Designing a helical minibinder for a Ska2 domain

A tyrosine stands near the middle of a long, largely helical binding site on the Ska2 N-terminal domain-containing protein from Neoptera. Its ring offers a surface to pack against, and its hydroxyl can form hydrogen bonds. Around it lie nonpolar patches and charged side chains, and facing it is a two-helix binder of 77 residues. All structures and outcomes here are computed predictions, and none comes from an experiment.

Target sequence: MESAIMHLEESVQKADGKLDMIAWQIDAFEKEFHDTESEPVSVLRLLRSVTQVKEEYQVLRQDIQEVQQLQKQLTDSLRAQLLQVHGHFNVLRNRIVGRNRTPQLK

Starting binder: SSKLEKILESLEEIADNLETIAELLLSNQDLLQEVVDNPDSDPDDLLDKLDEVEANSDVVEEKIDEIDADFDAIANQ

Computed backbone of the complex, before any changes:
């Protein structure tokens, strides 16, 4: 669990860095927009960069889904344990307060 | 141009949603660790933390859907 979370965090930081690079490329393209009609070529280069980011995102999505599955398994296990302990306490409490005053559940 | 603005907007939304996903998964890790480390706490408080983990996981799924839609929107430019 903890090592999977560290791997996910590293992967997201890497994806953020690539998205930052793409943003800088778009900013540079916009600054040159006034002087040229090279917009179709620059957009095509941008779309290739986005395709690369999409491919890395697909790997990151698998990591996200693995972490979610691990967290769900732990959540379900902890909830089951808590409800089991809480249910036993309520049964004991009801028998002590309720009808029979039997101390056997002590 | 309008196409470029839409692509930039979609890329910013993707980055924001990836950051949100990372924060929610790290928050879930902290919440789960708190439950594991504090078994003597009020069971209702611990169950509330597990409910928060499930709510955060639902938001992560929503953000994944948004990112997928953003990539589809860029591809349709």
């Amino acid at each position: 669990m903890e090592s999977a979370i560290m791997h996910l965090e590293e992967s997201v930081q890497k994806a953020d860095g690539k998205l930052d690079m793409i943003a800088w490329q778009i900013d540079a393209f916009e600054k040159e927009f006034h002087d040229t009609e090279s917009e179709p070529v620059s957009v095509l280069r941008l779309l290739r960069s986005v395709t690369q980011v999409k491919e890395e995102y697909q790997v990151l999505r698998q990591d996200i889904q693995e972490v979610q599955q691990l967290q769900k398994q732990l959540t379900d296990s902890l909830r089951a344990q808590l409800l089991q302990v809480h249910g036993h306490f309520n049964v004991l409490r009801n028998r002590i307060v309720g009808r029979n005053r039997t101390p056997q559940l002590k | 141009s309008s196409k470029l603005e839409k692509i930039l907007e979609s890329l910013e939304e993707i980055a924001d949603n990836l950051e949100t996903i990372a924060e929610l998964l790290l928050s879930n890790q902290d919440l789960l660790q708190e439950v594991v480390d504090n078994p003597d706490s009020d069971p209702d408080d611990l169950l509330d933390k597990l409910d928060e983990v499930e709510a955060n996981s639902d938001v992560v799924e929503e953000k994944i859907d948004e990112i997928d839609a953003d990539f589809d929107a860029i591809a349709n430019q």

That tyrosine is target Y57, contacted by binder L18, I67, D68 and F71. Every replacement is in the binder, and each variant is compared with the working design, the best so far. Replacements come in groups, so their individual effects can only be inferred.

L26F/L46F/F71Y ranks about level with the starting design, which is retained. In the first helix, F26 keeps the leucine's contacts with target I5 and E9. In the second, F46 adds target L78 to L82, while Y71 holds target K54 and Y57 but loses V50 and V53. Added and lost packing may cancel.

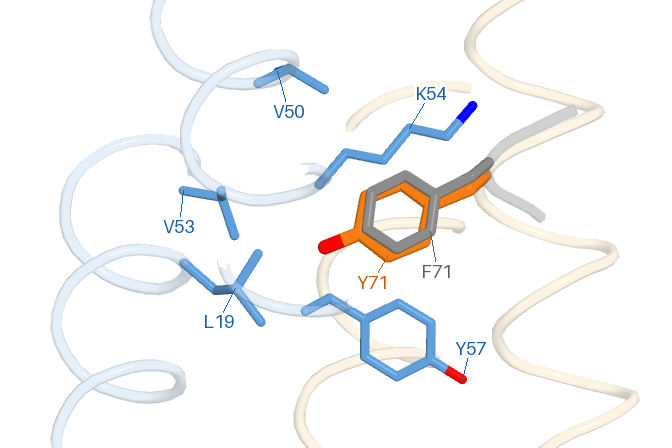
F71Y beside target V50, V53, K54 and Y57, with the old side chain gray, the new one orange and target residues blue. Each close-up shows one of several predicted models, with close polar atoms joined by dashes; the discussion ignores those that don't recur across predictions.

P43E/L47I/D51N scores far below the working design and has no reliable pose. Binder P43 only grazes target H86, but L47 packs against target L82 and D51 forms a salt bridge with target R79. Asparagine gives up that charge pairing, and isoleucine is less comfortable in a helix than leucine; either could contribute.

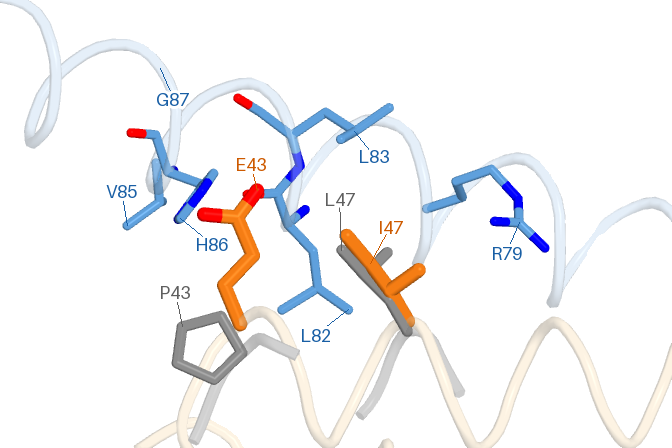
L47I and P43E overlaid on the earlier pose, near target R79, L82 and H86.

E12Q/A22K/E61M ranks higher and becomes the working design. The pose shifts: A22 lay against target V12, whereas K22 lies against target A23 and I26. Q12 and M61 make only glancing contacts. Binder E19 also leaves the like-charged target D16. Relieving that repulsion and making the binder less negative plausibly suit this acidic stretch.

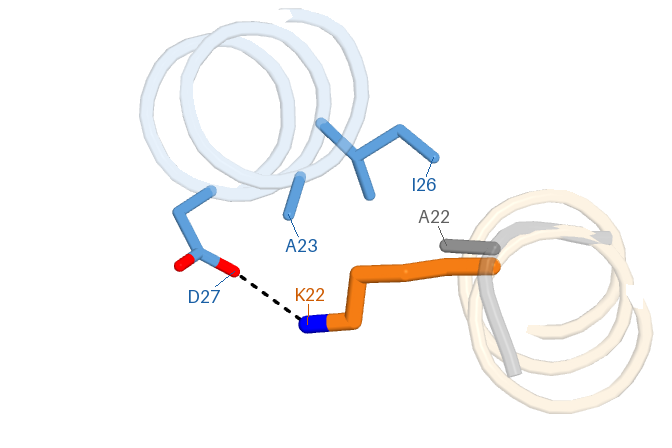
A22K in the new pose, with target A23, I26 and D27.

L4A/L25F/E54I brings a large predicted loss. L4 was only brushing target L46, but L25 packed against target L19, I64 and V67, and E54 paired with target R79. None of the new residues finds a steady contact. The ring may fit poorly where leucine sat, and isoleucine cannot form a salt bridge.

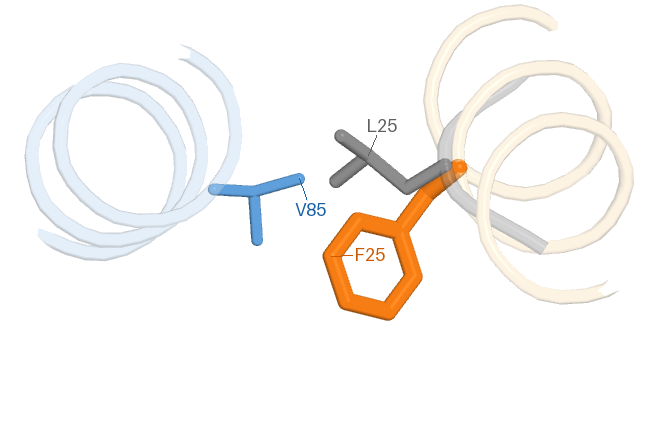
L25F in the variant's pose, with target V85.

L8F/I14Q ranks far lower, and its placement is uncertain. In the working design, L8 rests against target E37 and I14 skims target F29. These modest contacts do not explain so large a drop, though glutamine may disturb the binder's nonpolar face.

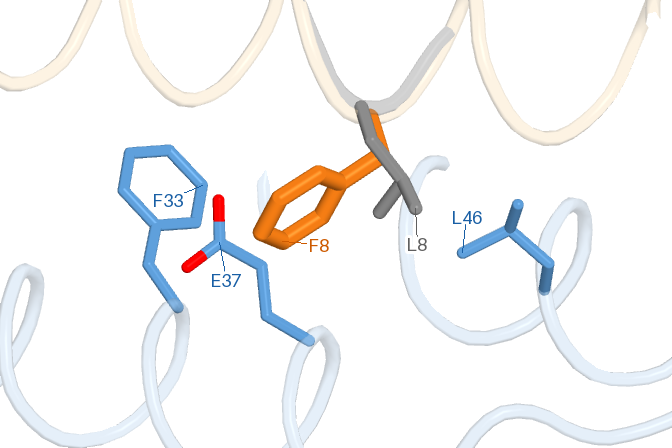
L8F overlaid on the earlier pose, near target F33, E37 and L46.

I14Q/E54Q/I67L also ranks far worse. The binder moves: Q54 meets target F89 instead of T75 and R79, L67 leaves target Y57, and Q14 grazes target Q71. Binder I7, L11 and I21 lose packing too. I14Q now appears in two heavy losses, which makes it a suspect, although the lost charge at 54 is another.

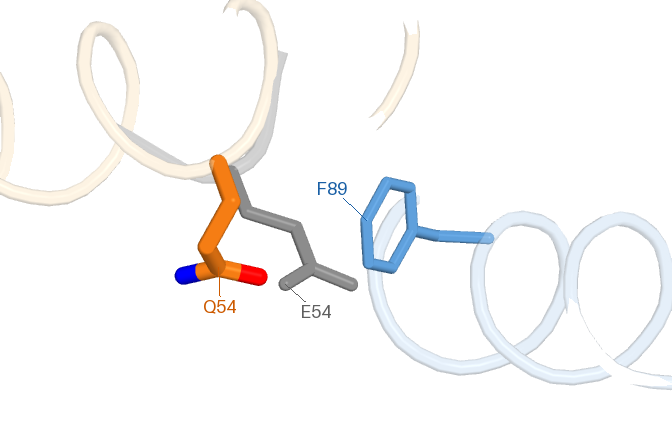
E54Q in the shifted pose, with target F89.

L11M/I21K leaves the ranking essentially unchanged and is not kept. L11 contacts target F33 and V50; flexible, nonpolar methionine reaches I26, F29, V50 and V53. Meanwhile K21 gives up the isoleucine's contact with target I64, and binder L25 loses target I64 and V67. Better packing in one place may offset poorer packing in another.

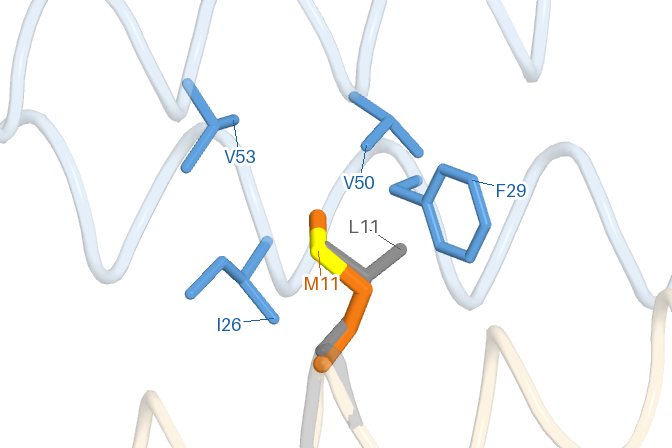
L11M in the variant's pose, among target I26, F29, V50 and V53.

L25H/E54Q scores far lower, with no dependable pose. Histidine puts a polar ring where leucine met target L19, I64 and V67. Glutamine removes a possible repulsion from target D76, but also the salt bridge with R79. Both changes could cost something.

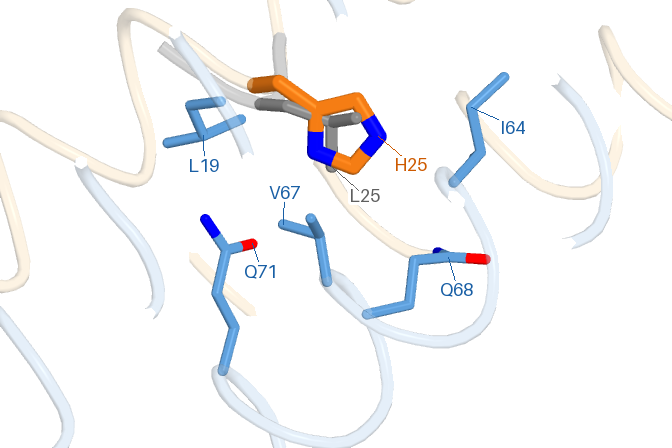
L25H overlaid on the earlier pose, near target L19, I64, V67 and Q71.

For I14Y/K22V, the predicted loss is large and the binder cannot be placed with confidence. Tyrosine adds bulk at a position that only skimmed target F29. Valine removes the charge and long chain of K22, which lay along target A23 and I26, so it may undo part of the earlier gain.

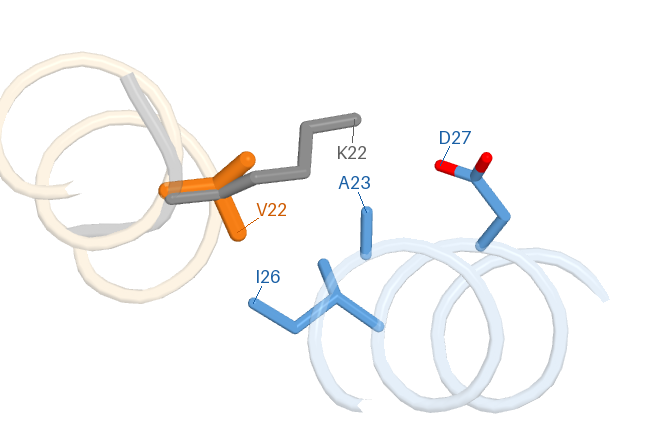
K22V overlaid on the earlier pose, near target A23, I26 and D27.

L11F/V60A ranks far below the working design. In a shifted pose, position 11 loses target F33 and V50, and position 60 loses target Q68. Binder D68 also drops its hydrogen bond to target Y57. A rigid ring may fit less readily than methionine at 11, but the smaller residue at 60 could equally matter.

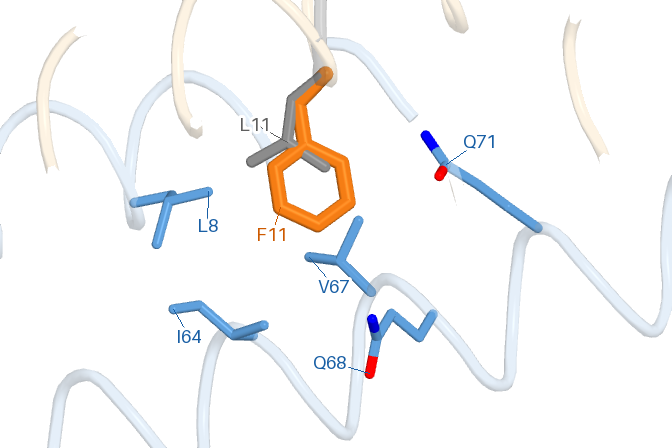
L11F in the shifted pose, with target L8, I64, V67 and Q71.

L8V/I21L/L25G ranks worse. V8 loses target E37, and L21 only just reaches target I64. G25 has no side chain to cover target L19, I64 and V67, and glycine tends to destabilize helices. A new hydrogen bond from binder S57 to target Q68 apparently cannot compensate for the thinner packing.

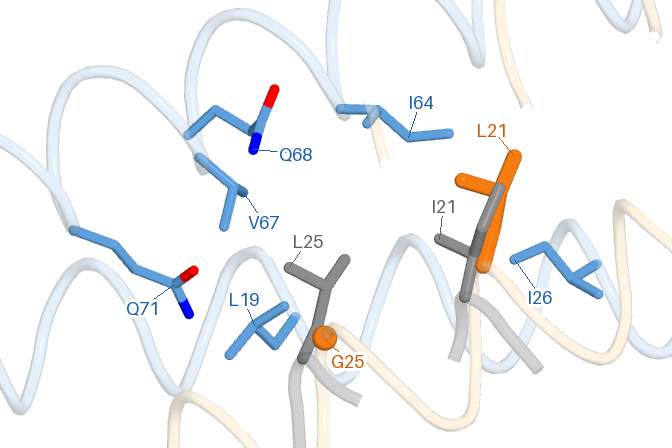
L25G and I21L near target L19, I64, V67 and Q71.

L26A/V60A/I74H produces a large predicted loss and no trustworthy pose. The original residues pack against target L19, Q68 and V50, respectively. The alanines shorten two of those side chains, and histidine brings polarity to a nonpolar contact. V60A recurs in a heavy loss, though never alone.

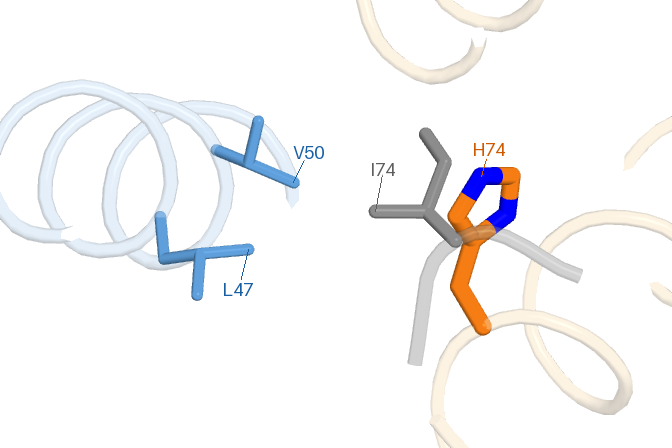
I74H overlaid on the earlier pose, near target L47 and V50.

A15L/L32M/I64V scores below the working design. L15 trades target F33 for I26, F29 and E30, and M32 trades target Q71 for L8. Binder V64 keeps target R61 and adds a backbone hydrogen bond to target Y57. However, binder L25 loses target I64 and V67. Since a neutral variant lost those too, the contacts leave the drop unexplained.

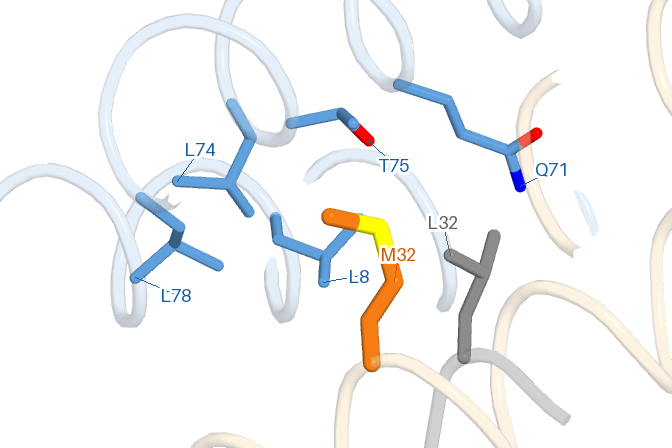
L32M among target L8, Q71, L74, T75 and L78.

E19D/F71L ranks lower. Shortening E19 takes its charge away from target E30, which ought to help. But L71 reaches only target K54 and Y57, losing V50 and V53. Tyrosine lost the same contacts in a neutral variant, so an aromatic ring may matter more than those contacts do, or aspartate may weaken the first helix.

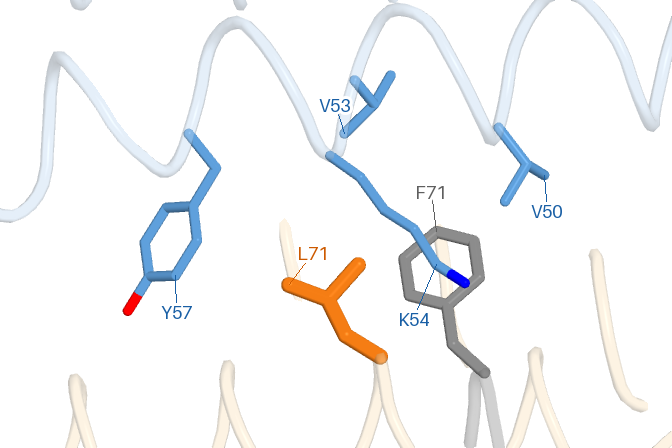
F71L beside target V50, V53, K54 and Y57.

I7Y/Q33R/D68W scores far below the working design, leaving the pose unresolved. I7 packs against target L46, and Q33 merely brushes target V12. D68 hydrogen-bonds to target Y57 and pairs with R61. Tryptophan cannot reproduce that charge pairing, and either new ring could crowd the interface.

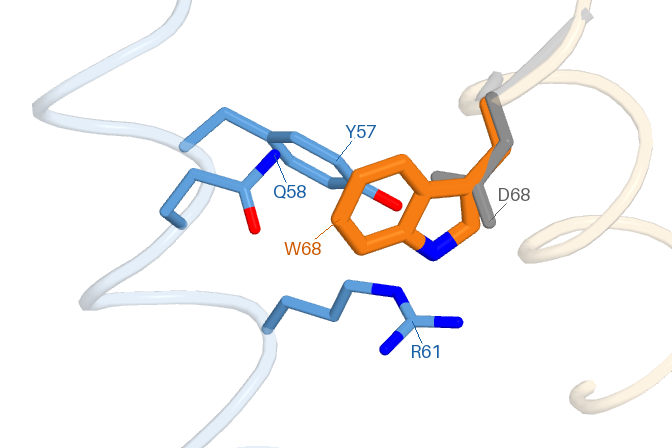
D68W overlaid on the earlier pose, near target Y57, Q58 and R61.

L11T/D51N/D68V is a large predicted loss, with the binder repositioned. Small, polar T11 loses target F33 and V50. N51 retains a hydrogen bond to target R79 in place of the salt bridge, while V68 loses target Y57 and only grazes R61. Nonpolar packing and charge pairing both seem to suffer.

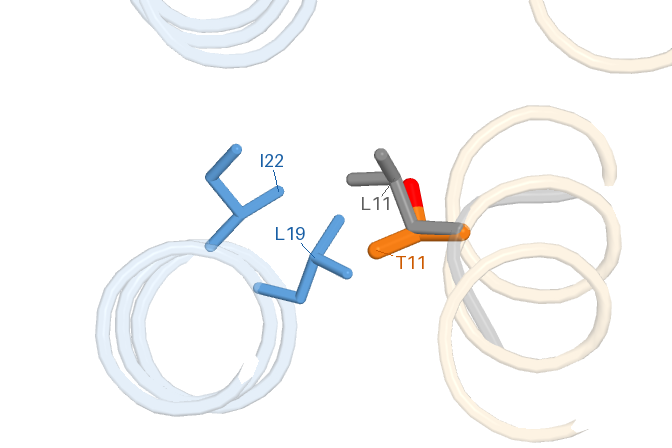
L11T in the shifted pose, with target L19 and I22.

L25P/L32N ranks far worse and yields no convincing pose. Proline probably disrupts the first helix where L25 meets target L19, I64 and V67. Asparagine puts a short polar group where L32 packs against target Q71, L74 and T75.

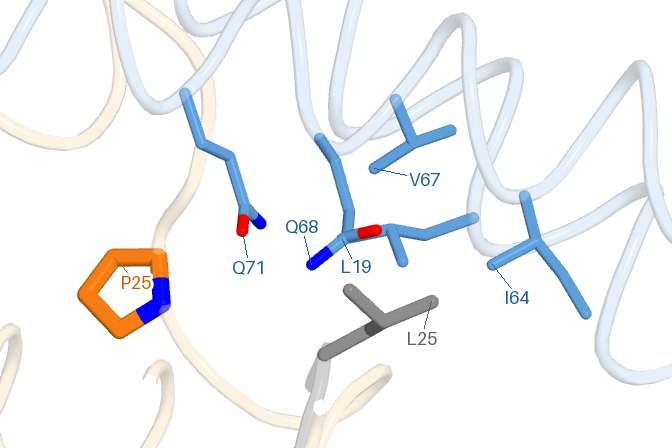
L25P overlaid on the earlier pose, near target L19, I64, V67 and Q71.

I64T/A75E is a predicted gain and is carried forward as the working design. A75 had no steady partner, whereas E75 lies along target K54 and forms a salt bridge with it, a plausible source of improvement. Binder position 64 trades target R61 for target I64 and a backbone hydrogen bond to Y57. Elsewhere, binder L4 gains target S38, and binder L8 and Q12 gain target E30, while hydrogen bonds from binder L25 and D68 disappear.

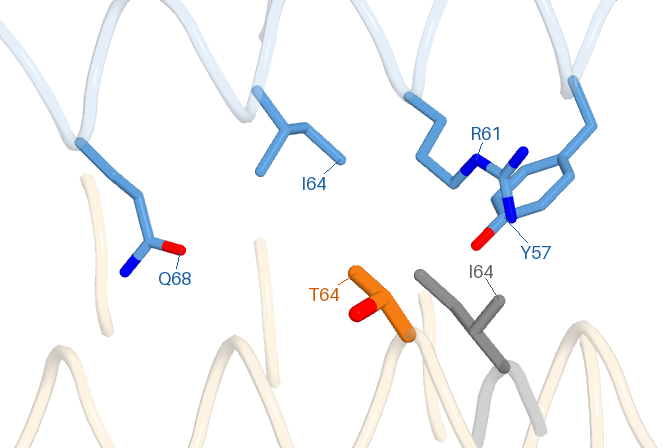
I64T among target Y57, R61, I64 and Q68.

L4E/Q29N/I67V ranks lower than this new working design. L4 nestles among target T36, S38, V43 and L46; E4 keeps V43 and finds F33 and a hydrogen bond to S42. N29 exchanges target E9 for V12, and V67 still meets target Y57. A negative charge on a partly nonpolar patch near acidic residues may account for the loss.

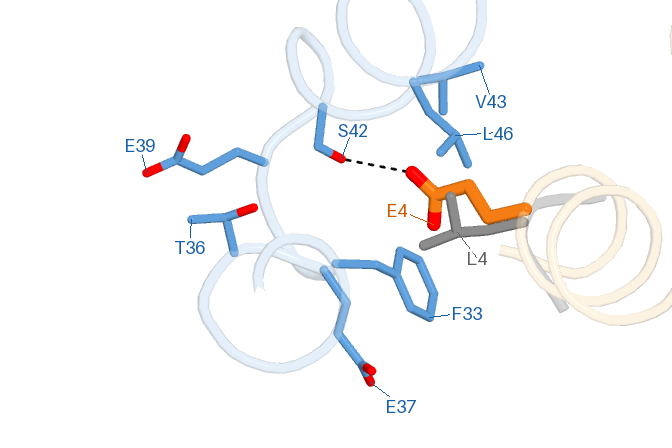
L4E near target F33, S42, V43 and L46.

The best design overall combines E12Q/A22K/E61M with I64T/A75E. It ranks far above the start, and its interface is predicted with confidence.

Final binder: SSKLEKILESLQEIADNLETIKELLLSNQDLLQEVVDNPDSDPDDLLDKLDEVEANSDVVMEKTDEIDADFDAIENQ

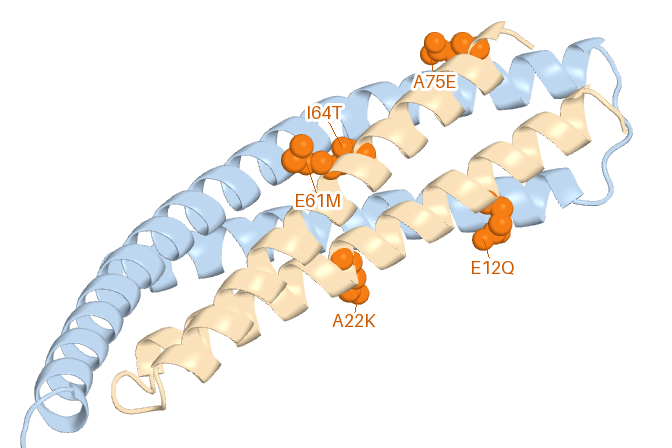
The final complex, with the target pale blue, the binder pale orange and side chains that differ from the start as orange spheres.

The predictions favor a long nonpolar face on both binder helices. In the first, aliphatic L4, I7, L8, L11 and I14 cover the region around target I26, F29, L46 and V50, with methionine apparently tolerated at 11. L18 and I21 meet target L19, L25 meets target V67, and L32 meets target L74. In the second, L46, L47 and L50 cover the patch around target L78 and L82, while I67, an aromatic residue at 71 and I74 span target V50 to Y57.

They also favor complementary charges along that face. Binder K22 pairs with target D16 and D20 in the final model, D51 and E54 with target R79, D68 with target R61, and E75 with target K54.

The changes to avoid, judging from grouped replacements, are removing those charges, putting polar or much smaller residues on the packing face, forcing rings into aliphatic positions, and placing glycine or proline within a helix. Every variant that alters L25 ranks lower, so leucine is the choice the predictions support there.